# Designing a minibinder against a DUF2383 domain-containing protein

The target is a DUF2383 domain-containing protein from Roseobacteraceae.

Target sequence: MTMTLTQTISSAYDVSSLLRVCIRSLEGGAADQVGDGGATAHTVKLASDMADDLITALERLEETANRGMRDNSHADGAAKLFGQWQNAHTGRDAVLKALGPKHLDDPEQLVPIDELIGRLGEQIASSAPQSDADAAAMLQWCVEDCAGECFDPDYPKAQLAVIAYLRKKGAEA

Starting binder: MEEARERFKEFLRDFWKRLQGSDSEEEMYEIYREYKEIRDREGFPKFLSPRDQSKFVYVFYKALRRSKRRREEERRRR

A model of the two together, with the target as the first chain:
């Protein structure tokens, strides 16, 4: 399923949340007023990437409304979603570094970015891969998420989608 | 020590299982506080990178998101 209007609105709220993190960082007044400039810069870049994805999703919703399309439409491929997931994790690491060790177990401090990461993972797990790169990204996500700690049903869901892709590809060869 | 890293993994596995068995967000937060005390007593975070130490919070939020999805699904099926 491509992004629905509801999912698009939810993504807009995620972008707003990331920007609030940047605002709090700038208001914190670290060295040079940006403080941990890497964390703020990376968060802004992530928000910018999400805005680009929102624009793409809105354009596709507009196109779908105009055409009455079949079920094989899609938003971003799993490979792009996984790249965004990895970027979100890099931003998370930067936030952890900026906040310091006394905030490592405070869920409130990480909620906006962990919500984004979770939403991206759900989108990856629900994807229908359209390429070998998509399929590889979905499997890599299963490995890189909390493998070995979490028995998340989304992992076999992603794996079954990759299996279906590979079976279809083999039948067409 | 590699033994401490493996014990932390088992700790997180147990934490995840307890969270999945919970019936409410209130119970999940009680479980969070219980396991936070165990973690602090065992001293696990001192050996690990900030990313690894924060997996405790990551696992919690992941379970919380799944619980919210499950409850919403139940409301729709009634």
């Amino acid at each position: 399923m491509t992004m629905t209007l509801t999912q698009t609105i939810s993504s807009a709220y995620d972008v707003s949340s990331l920007l609030r993190v940047c605002i709090r960082s700038l208001e914190g007044g670290a060295a040079d007023q940006v403080g941990d400039g890497g964390a703020t810069a990376h968060t802004v870049k992530l928000a910018s990437d999400m805005a680009d994805d929102l624009i793409t999703a809105l354009e596709r919703l507009e196109e779908t409304a105009n055409r009455g399309m079949r079920d094989n439409s899609h938003a971003d491929g799993a490979a792009k979603l996984f790249g965004q997931w990895q970027n979100a994790h890099t931003g998370r690491d930067a936030v952890l570094k900026a906040l310091g060790p006394k905030h490592l177990d405070d869920p409130e401090q990480l909620v906006p970015i962990d919500e984004l990461i979770g939403r991206l993972g759900e989108q990856i797990a629900s994807s229908a891969p359209q390429s070998d790169a998509d399929a590889a990204a979905m499997l890599q996500w299963c490995v890189e998420d909390c493998a070995g700690e979490c028995f998340d049903p989304d992992y076999p869901k992603a794996q079954l989608a990759v299996i279906a892709y590979l079976r279809k590809k083999g039948a067409e060869a | 020590m590699e033994e401490a890293r493996e014990r932390f993994k088992e700790f997180l596995r147990d934490f995840w299982k307890r969270l999945q068995g919970s019936d409410s967000e209130e119970e999940m937060y009680e479980i969070y506080r219980e396991y936070k005390e165990i973690r602090d007593r065992e001293g696990f975070p001192k050996f690990l990178s900030p990313r690894d130490q924060s997996k405790f919070v990551y696992v919690f939020y992941k379970a919380l998101r799944r619980s919210k999805r499950r409850r919403e699904e139940e409301r729709r099926r009634r």

Every structure and every effect on binding described here is a computer prediction, not a measurement.

## W16L + Y58K

The starting binder is the first reference. Its W16, on helix 1, lies against the target's C150–D152 loop. Its Y58, on helix 3, contacts target H89, R92, I117 and C146 and hydrogen-bonds to D145.

This mutant underperforms badly in silico. It has no reliable predicted binding mode, so new contacts can't be read. Losing two large aromatic surfaces probably removes too much packing, and a lysine near target R92 may add repulsion.

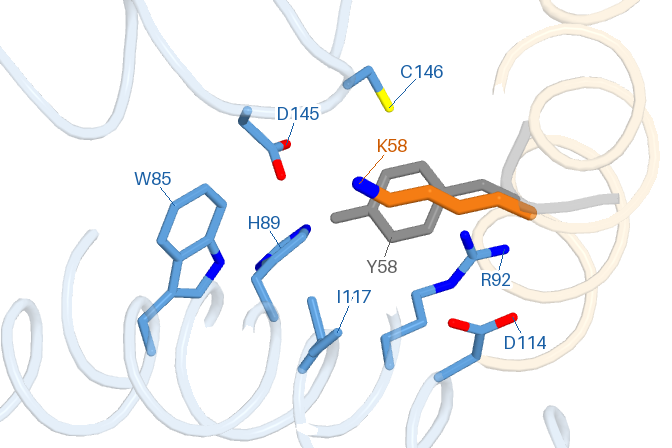
Binder swap Y58K near target H89, R92, I117 and D145, with the old side chain in gray, the new one in orange and target residues in blue. In every panel, a dashed line is a polar contact in that particular model; the description keeps to bonds found in a majority of the models.

## W16M + R66P

Binder W16 again gives up its ring, which covers target C150, F151 and D152. R66, on helix 3, forms a salt bridge with target D152 and touches P153.

The pair is expected to reduce affinity sharply. M16 reaches only C150, P66 makes no lasting contact, and binder V59 loses C150 too. Both swaps loosen the hold on the same stretch of target, and proline may also distort the helix, so either could be responsible.

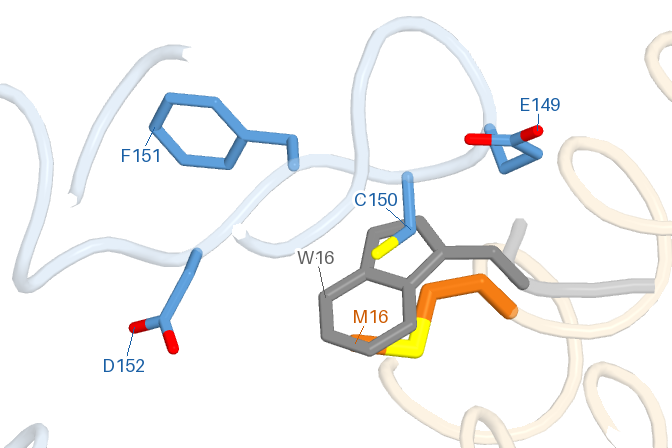
Binder swap W16M beside target C150, F151 and D152.

## Q53D + R65E + R66D

Three helix 3 residues become acidic. Q53 rests on target L104, R65 lies over G118 and R119 and pairs with E122, and R66 pairs with D152.

In silico, the mutant underperforms the reference. None of the new side chains keeps a stable contact. Binder Y32, K36 and F56 pick up target L104, while R39 loses its salt bridge to D105. The likeliest problem is charge, since positions 65 and 66 now present acids to an acidic surface.

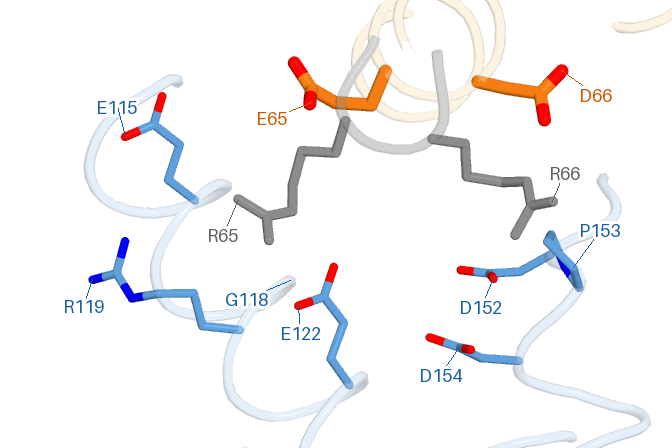
Binder swaps R65E + R66D near target E122, D152 and D154.

## Q53M + S54A + K62M

On helix 3, Q53 touches target L104, and S54 hydrogen-bonds to R92 through both backbone and side chain while contacting L96. K62 bridges target D145 and D152, with its chain along C146 and C150.

Predicted affinity falls steeply, and the binder no longer settles convincingly on the target. Methionine resembles the greasy stem of lysine but can't pair with two aspartates, and alanine lacks serine's hydroxyl. Either loss is a plausible cause, though the swaps aren't separated.

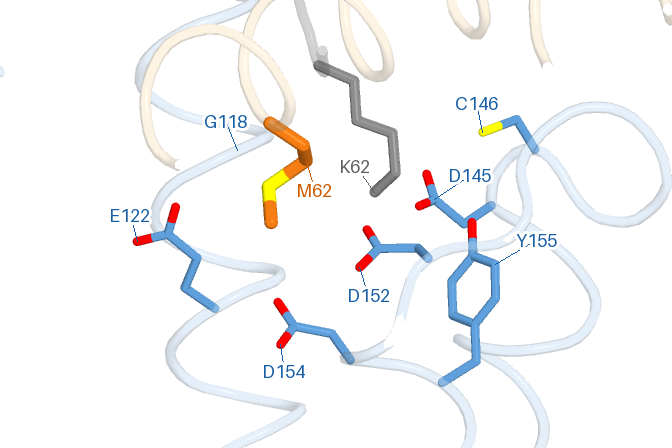
Binder swap K62M, overlaid on the reference's pose, near target D145, C146 and D152.

## W16F + Q53Y + R66K

The outgoing residues are W16 on the target's C150–D152 loop, Q53 on target L104, and R66 at target D152 and P153.

This mutant performs on a par with the reference in silico, and the reference stays. F16 retains C150 and F151, Y53 keeps L104 and adds a hydrogen bond to D105, and K66 pairs with both D152 and D154. Binder Q20 also gains a hydrogen bond to the F151 backbone. Keeping a ring at 16 and a positive charge at 66 seems to preserve what matters.

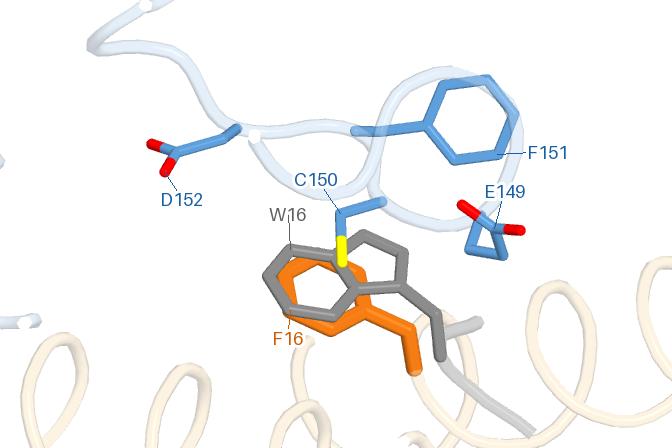
Binder swap W16F beside target C150, F151 and D152.

## K55N + R69N

Two helix 3 charges become neutral amides. K55 forms a salt bridge with target E149, and R69 forms them with target E122 and D154.

The swaps are expected to reduce affinity. N55 only grazes target A147, although binder R13 takes over the pairing with E149 while losing its hydrogen bond to G148. N69 manages a hydrogen bond to E122 but neither salt bridge. Because E149 finds another partner, the loss at 69 looks the more likely cause.

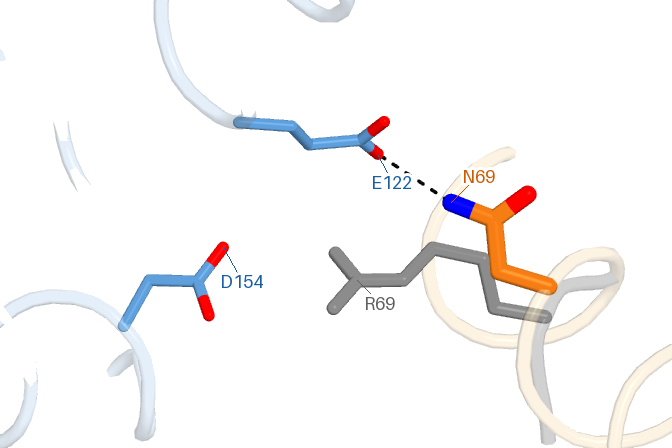
Binder swap R69N near target E122 and D154.

## V57N + Y61K

These residues sit one turn apart on helix 3, with V57 against target P107 and Y61 against target V111.

The mutant underperforms by a wide margin in silico, and no trustworthy pose emerges. Burying a polar amide next to P107 may be costly, or the long, charged lysine may fit poorly at 61. Without contacts to inspect, both remain guesses.

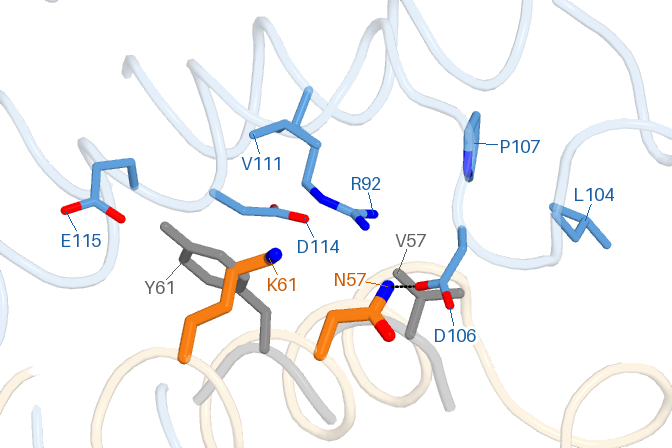
Binder swaps V57N + Y61K near target P107, V111 and D114.

## K9R + F60V

K9, on helix 1, only brushes target E149. F60, on helix 3, has no consistent contact with the target.

A large drop in affinity is predicted. The contacts don't explain it: R9 gains a salt bridge to E149, V60 still makes no regular contact, and binder Y58 adds packing against target D145. Perhaps F60 supports the binder's own fold, which a smaller, β-branched valine, less suited to helices, might do poorly.

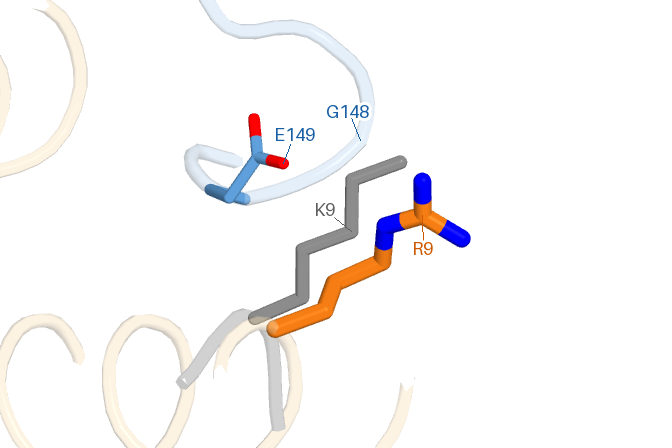
Binder swap K9R beside target G148 and E149.

## R51K + Y61N

Near the start of helix 3, R51 forms a salt bridge with target D93. Further along, Y61 leans on target V111.

This mutant outperforms the reference in silico and replaces it, so both swaps carry forward. K51 keeps the D93 salt bridge. N61 gives up V111 but hydrogen-bonds to target D114 and the backbone of P107. Binder F60 now reaches P107, and binder D40 no longer sits close to the like-charged target D105. A compact amide may let the helix seat better than either tyrosine or lysine does, though K51 could contribute too.

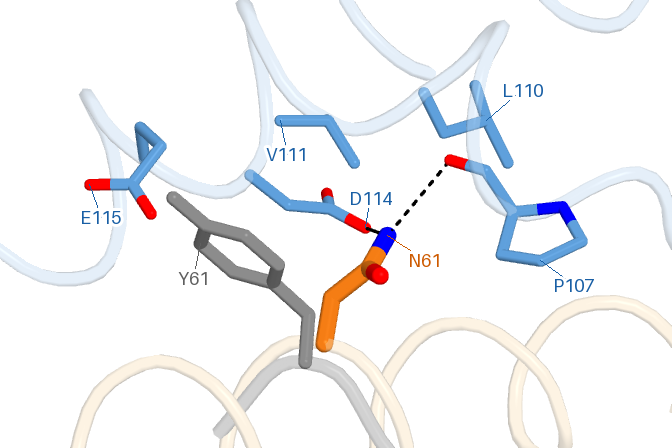
Binder swap Y61N near target P107, V111 and D114.

## K36E + R65E + R69V

In the new reference, K36 on helix 2 touches target D105. R65 pairs with target E115 and E122, and R69 with E122 and D154.

Together, the swaps are expected to reduce affinity greatly. E36 sits near D105 and E65 near E122, acid against acid in both cases, while V69 makes no lasting contact. Binder P50 also slips off target L104. As with the earlier acidic swaps, repulsion and lost salt bridges are the probable explanation.

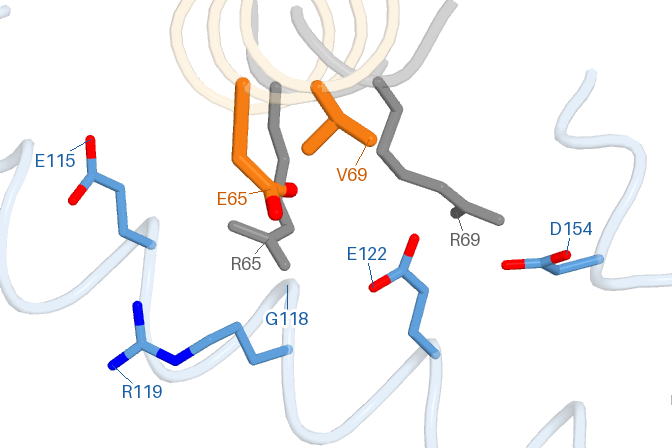
Binder swaps R65E + R69V near target E115, E122 and D154.

## K9H + Y29E + V57A

K9 lies against target E149, and Y29, on helix 2, just skims target P107. V57 contacts target D105, P107 and L110.

Predicted affinity hardly moves, and the swaps aren't kept. H9 hydrogen-bonds to E149, E29 has no regular partner, and A57 holds on to P107 alone. Binder N61 and R66 add packing against target P107 and D152, respectively, which may compensate. Position 57 appears to tolerate a smaller nonpolar residue.

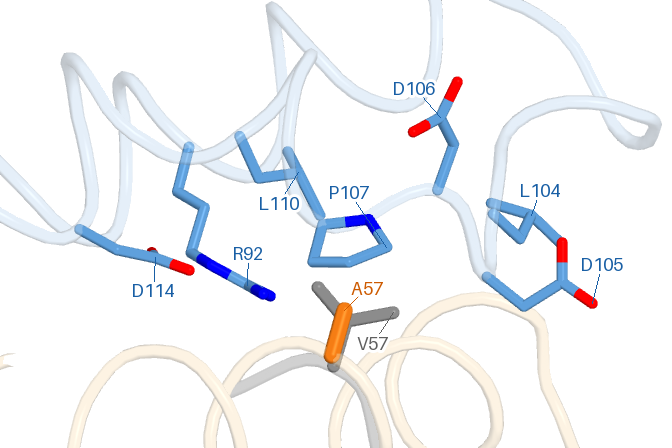
Binder swap V57A near target D105, P107 and L110.

## E30R + R39V + P50L

On helix 2, E30 has no persistent target contact and R39 pairs with target D105. P50, at the start of helix 3, touches target L104.

The combination is expected to enhance affinity and becomes the reference, with all three swaps retained. L50 spreads across target L96, G100 and H103. V39 gives up the salt bridge and only grazes L104, and R30 stays clear of the interface. Helix 2 also changes its contacts: Y29 hydrogen-bonds to target E108, Y32 moves its hydrogen bond from the D105 backbone to that of L104, and K36 adds contact with L104. Leucine covering a largely nonpolar patch is an attractive explanation, but no mutant tests it alone.

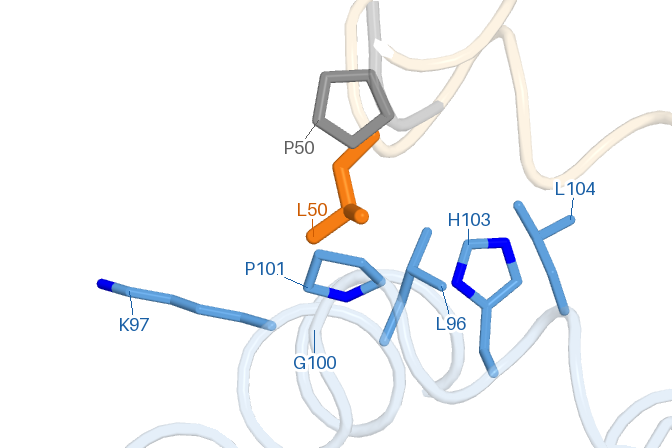
Binder swap P50L near target L96, G100, H103 and L104.

## K36R + P45A + R66K

K36 now lies against target L104 and pairs with D105. P45, in a binder loop, makes glancing contact with L104, and R66 engages target D152 and P153.

In silico, the mutant matches the reference without displacing it. R36 keeps both contacts and adds a hydrogen bond to the L104 backbone, while A45 loses touch with the target. K66 pairs with D152 and D154, but binder R69 lets go of D154 and Q53 of H103. The charges are conserved, and the gains and losses seem to cancel.

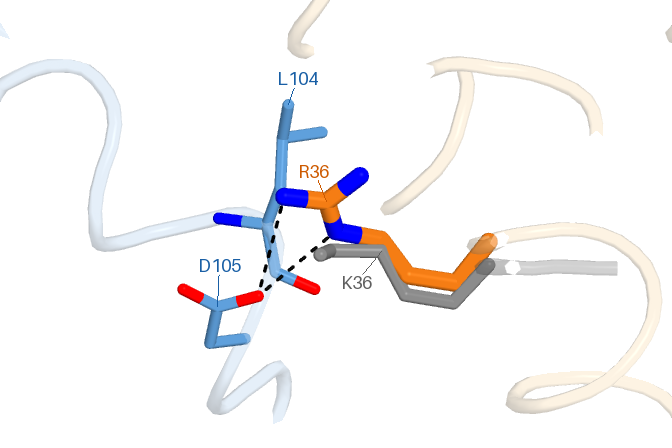
Binder swap K36R beside target L104 and D105.

## K36R + Q53I

Here the swap of K36, which contacts target L104 and D105, is combined with one at Q53, which now rests on target H103.

No real change in affinity is expected, so the reference stands. R36 again hydrogen-bonds to the L104 backbone, and I53 contacts L104 in place of H103. Binder N61 regains its hydrogen bond to the target P107 backbone, while Y58 loses C146. Position 53 looks permissive, since both tyrosine and isoleucine appear in mutants that hold level.

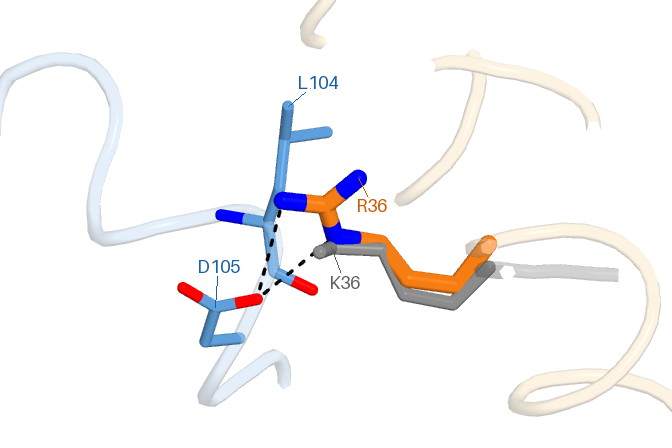
Binder swap K36R next to target L104 and D105.

## M1S + K55I

M1, at the binder's N-terminus, has no regular target contact. K55 forms its salt bridge with target E149.

The mutant neither outperforms nor underperforms in silico, and it isn't carried forward. S1 stays off the interface, and I55 nestles against target A147. Binder R13 again trades its G148 hydrogen bond for a salt bridge with E149. The charge at 55 seems dispensable, at least when a hydrophobic side chain replaces it.

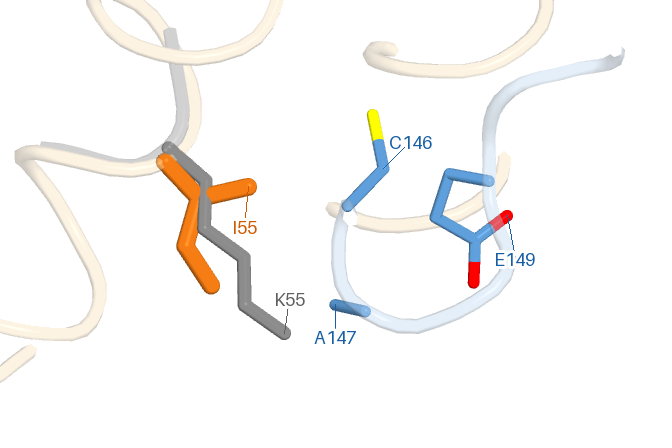
Binder swap K55I near target C146, A147 and E149.

## L12N + K55V

Both binder residues meet target E149: L12 from helix 1 by packing, and K55 through its charge.

Expected affinity stays about the same, leaving the reference in place. N12 keeps the contact and adds a hydrogen bond to E149, while V55 lies against target A147, as isoleucine does. E149 apparently accepts several arrangements of partners.

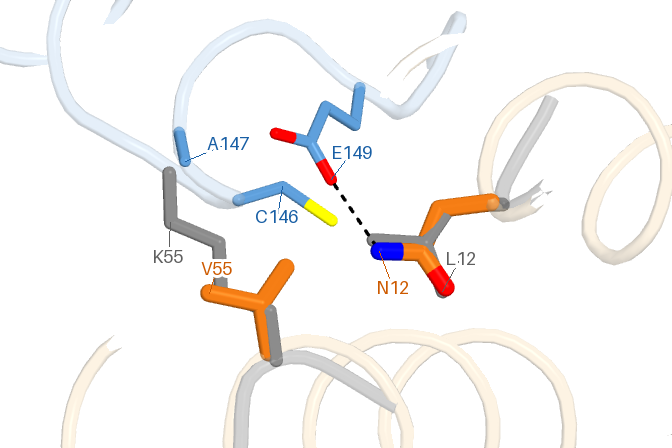
Binder swaps L12N + K55V near target A147 and E149.

## S54D + K55I

S54 hydrogen-bonds to target R92 and fits against L96 and H103. Its neighbor K55 pairs with target E149.

This mutant underperforms severely in silico. Yet D54 forms a salt bridge with R92, hydrogen-bonds to H103 and keeps its packing, although the backbone hydrogen bond to R92 is gone. I55 contacts target A147 as before. Since K55I is tolerated alongside M1S, S54D is the likely cause. Burying a carboxylate in this snug spot may cost more than the salt bridge returns.

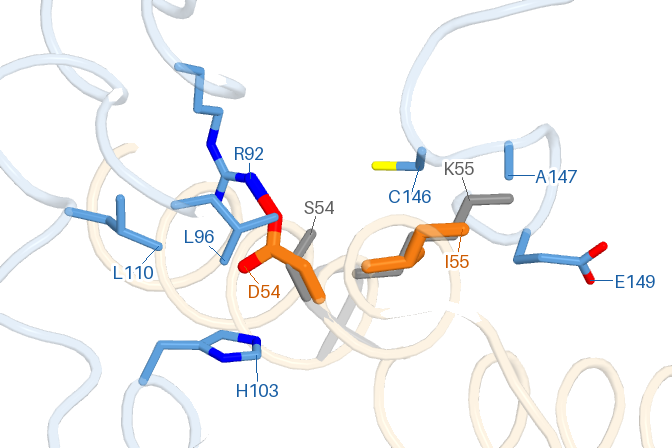
Binder swaps S54D + K55I near target R92, L96, H103, A147 and E149.

## What this target wants from a binder

The best design is the starting binder with E30R + R39V + P50L + R51K + Y61N. It far outperforms the start in silico, and its interface is predicted with confidence.

Final binder: MEEARERFKEFLRDFWKRLQGSDSEEEMYRIYREYKEIVDREGFPKFLSLKDQSKFVYVFNKALRRSKRRREEERRRR

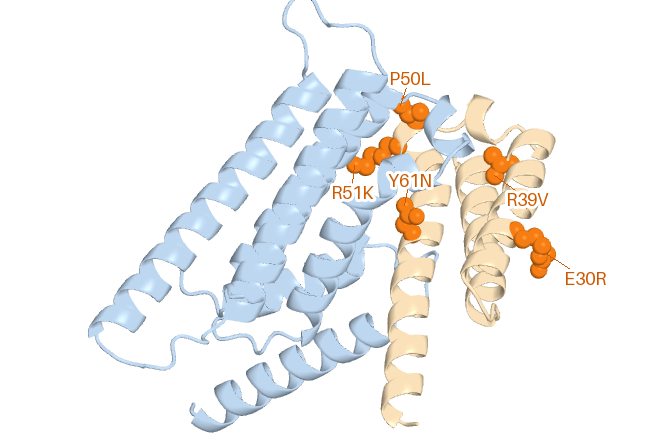
The final complex, with the target in pale blue, the binder in pale orange and the side chains that differ from the start as orange spheres.

Binder helix 3 carries most of the interface. At its start, the predictions favor leucine at 50 against target L96, G100 and H103, and a positive residue at 51 for D93. They favor a small hydroxyl at 54 beside R92, valine or alanine at 57 against P107, and the short amide of N61 facing D114. Y58, spanning target H89, R92, I117, D145 and C146, is best kept, as is F60. Further along, K62, R65, arginine or lysine at 66, and R69 complement the acidic surface formed by target E115, E122, D145, D152 and D154.

On the flanking helices, the predictions favor an aromatic ring at 16 over target C150 and F151, and lysine or arginine at 36 for D105. Binder positions 12, 53 and 55 leave room for variation.

The predictions disfavor acids at 36, 54, 65 and 66, removing the charge at 62 or 69, proline at 66, and losing the rings at 16, 58 or 60. The V57N + Y61K pair is also one to avoid. Every swap here is tested in combination, so these preferences are inferences, and a newly modelled salt bridge doesn't by itself mean higher predicted affinity.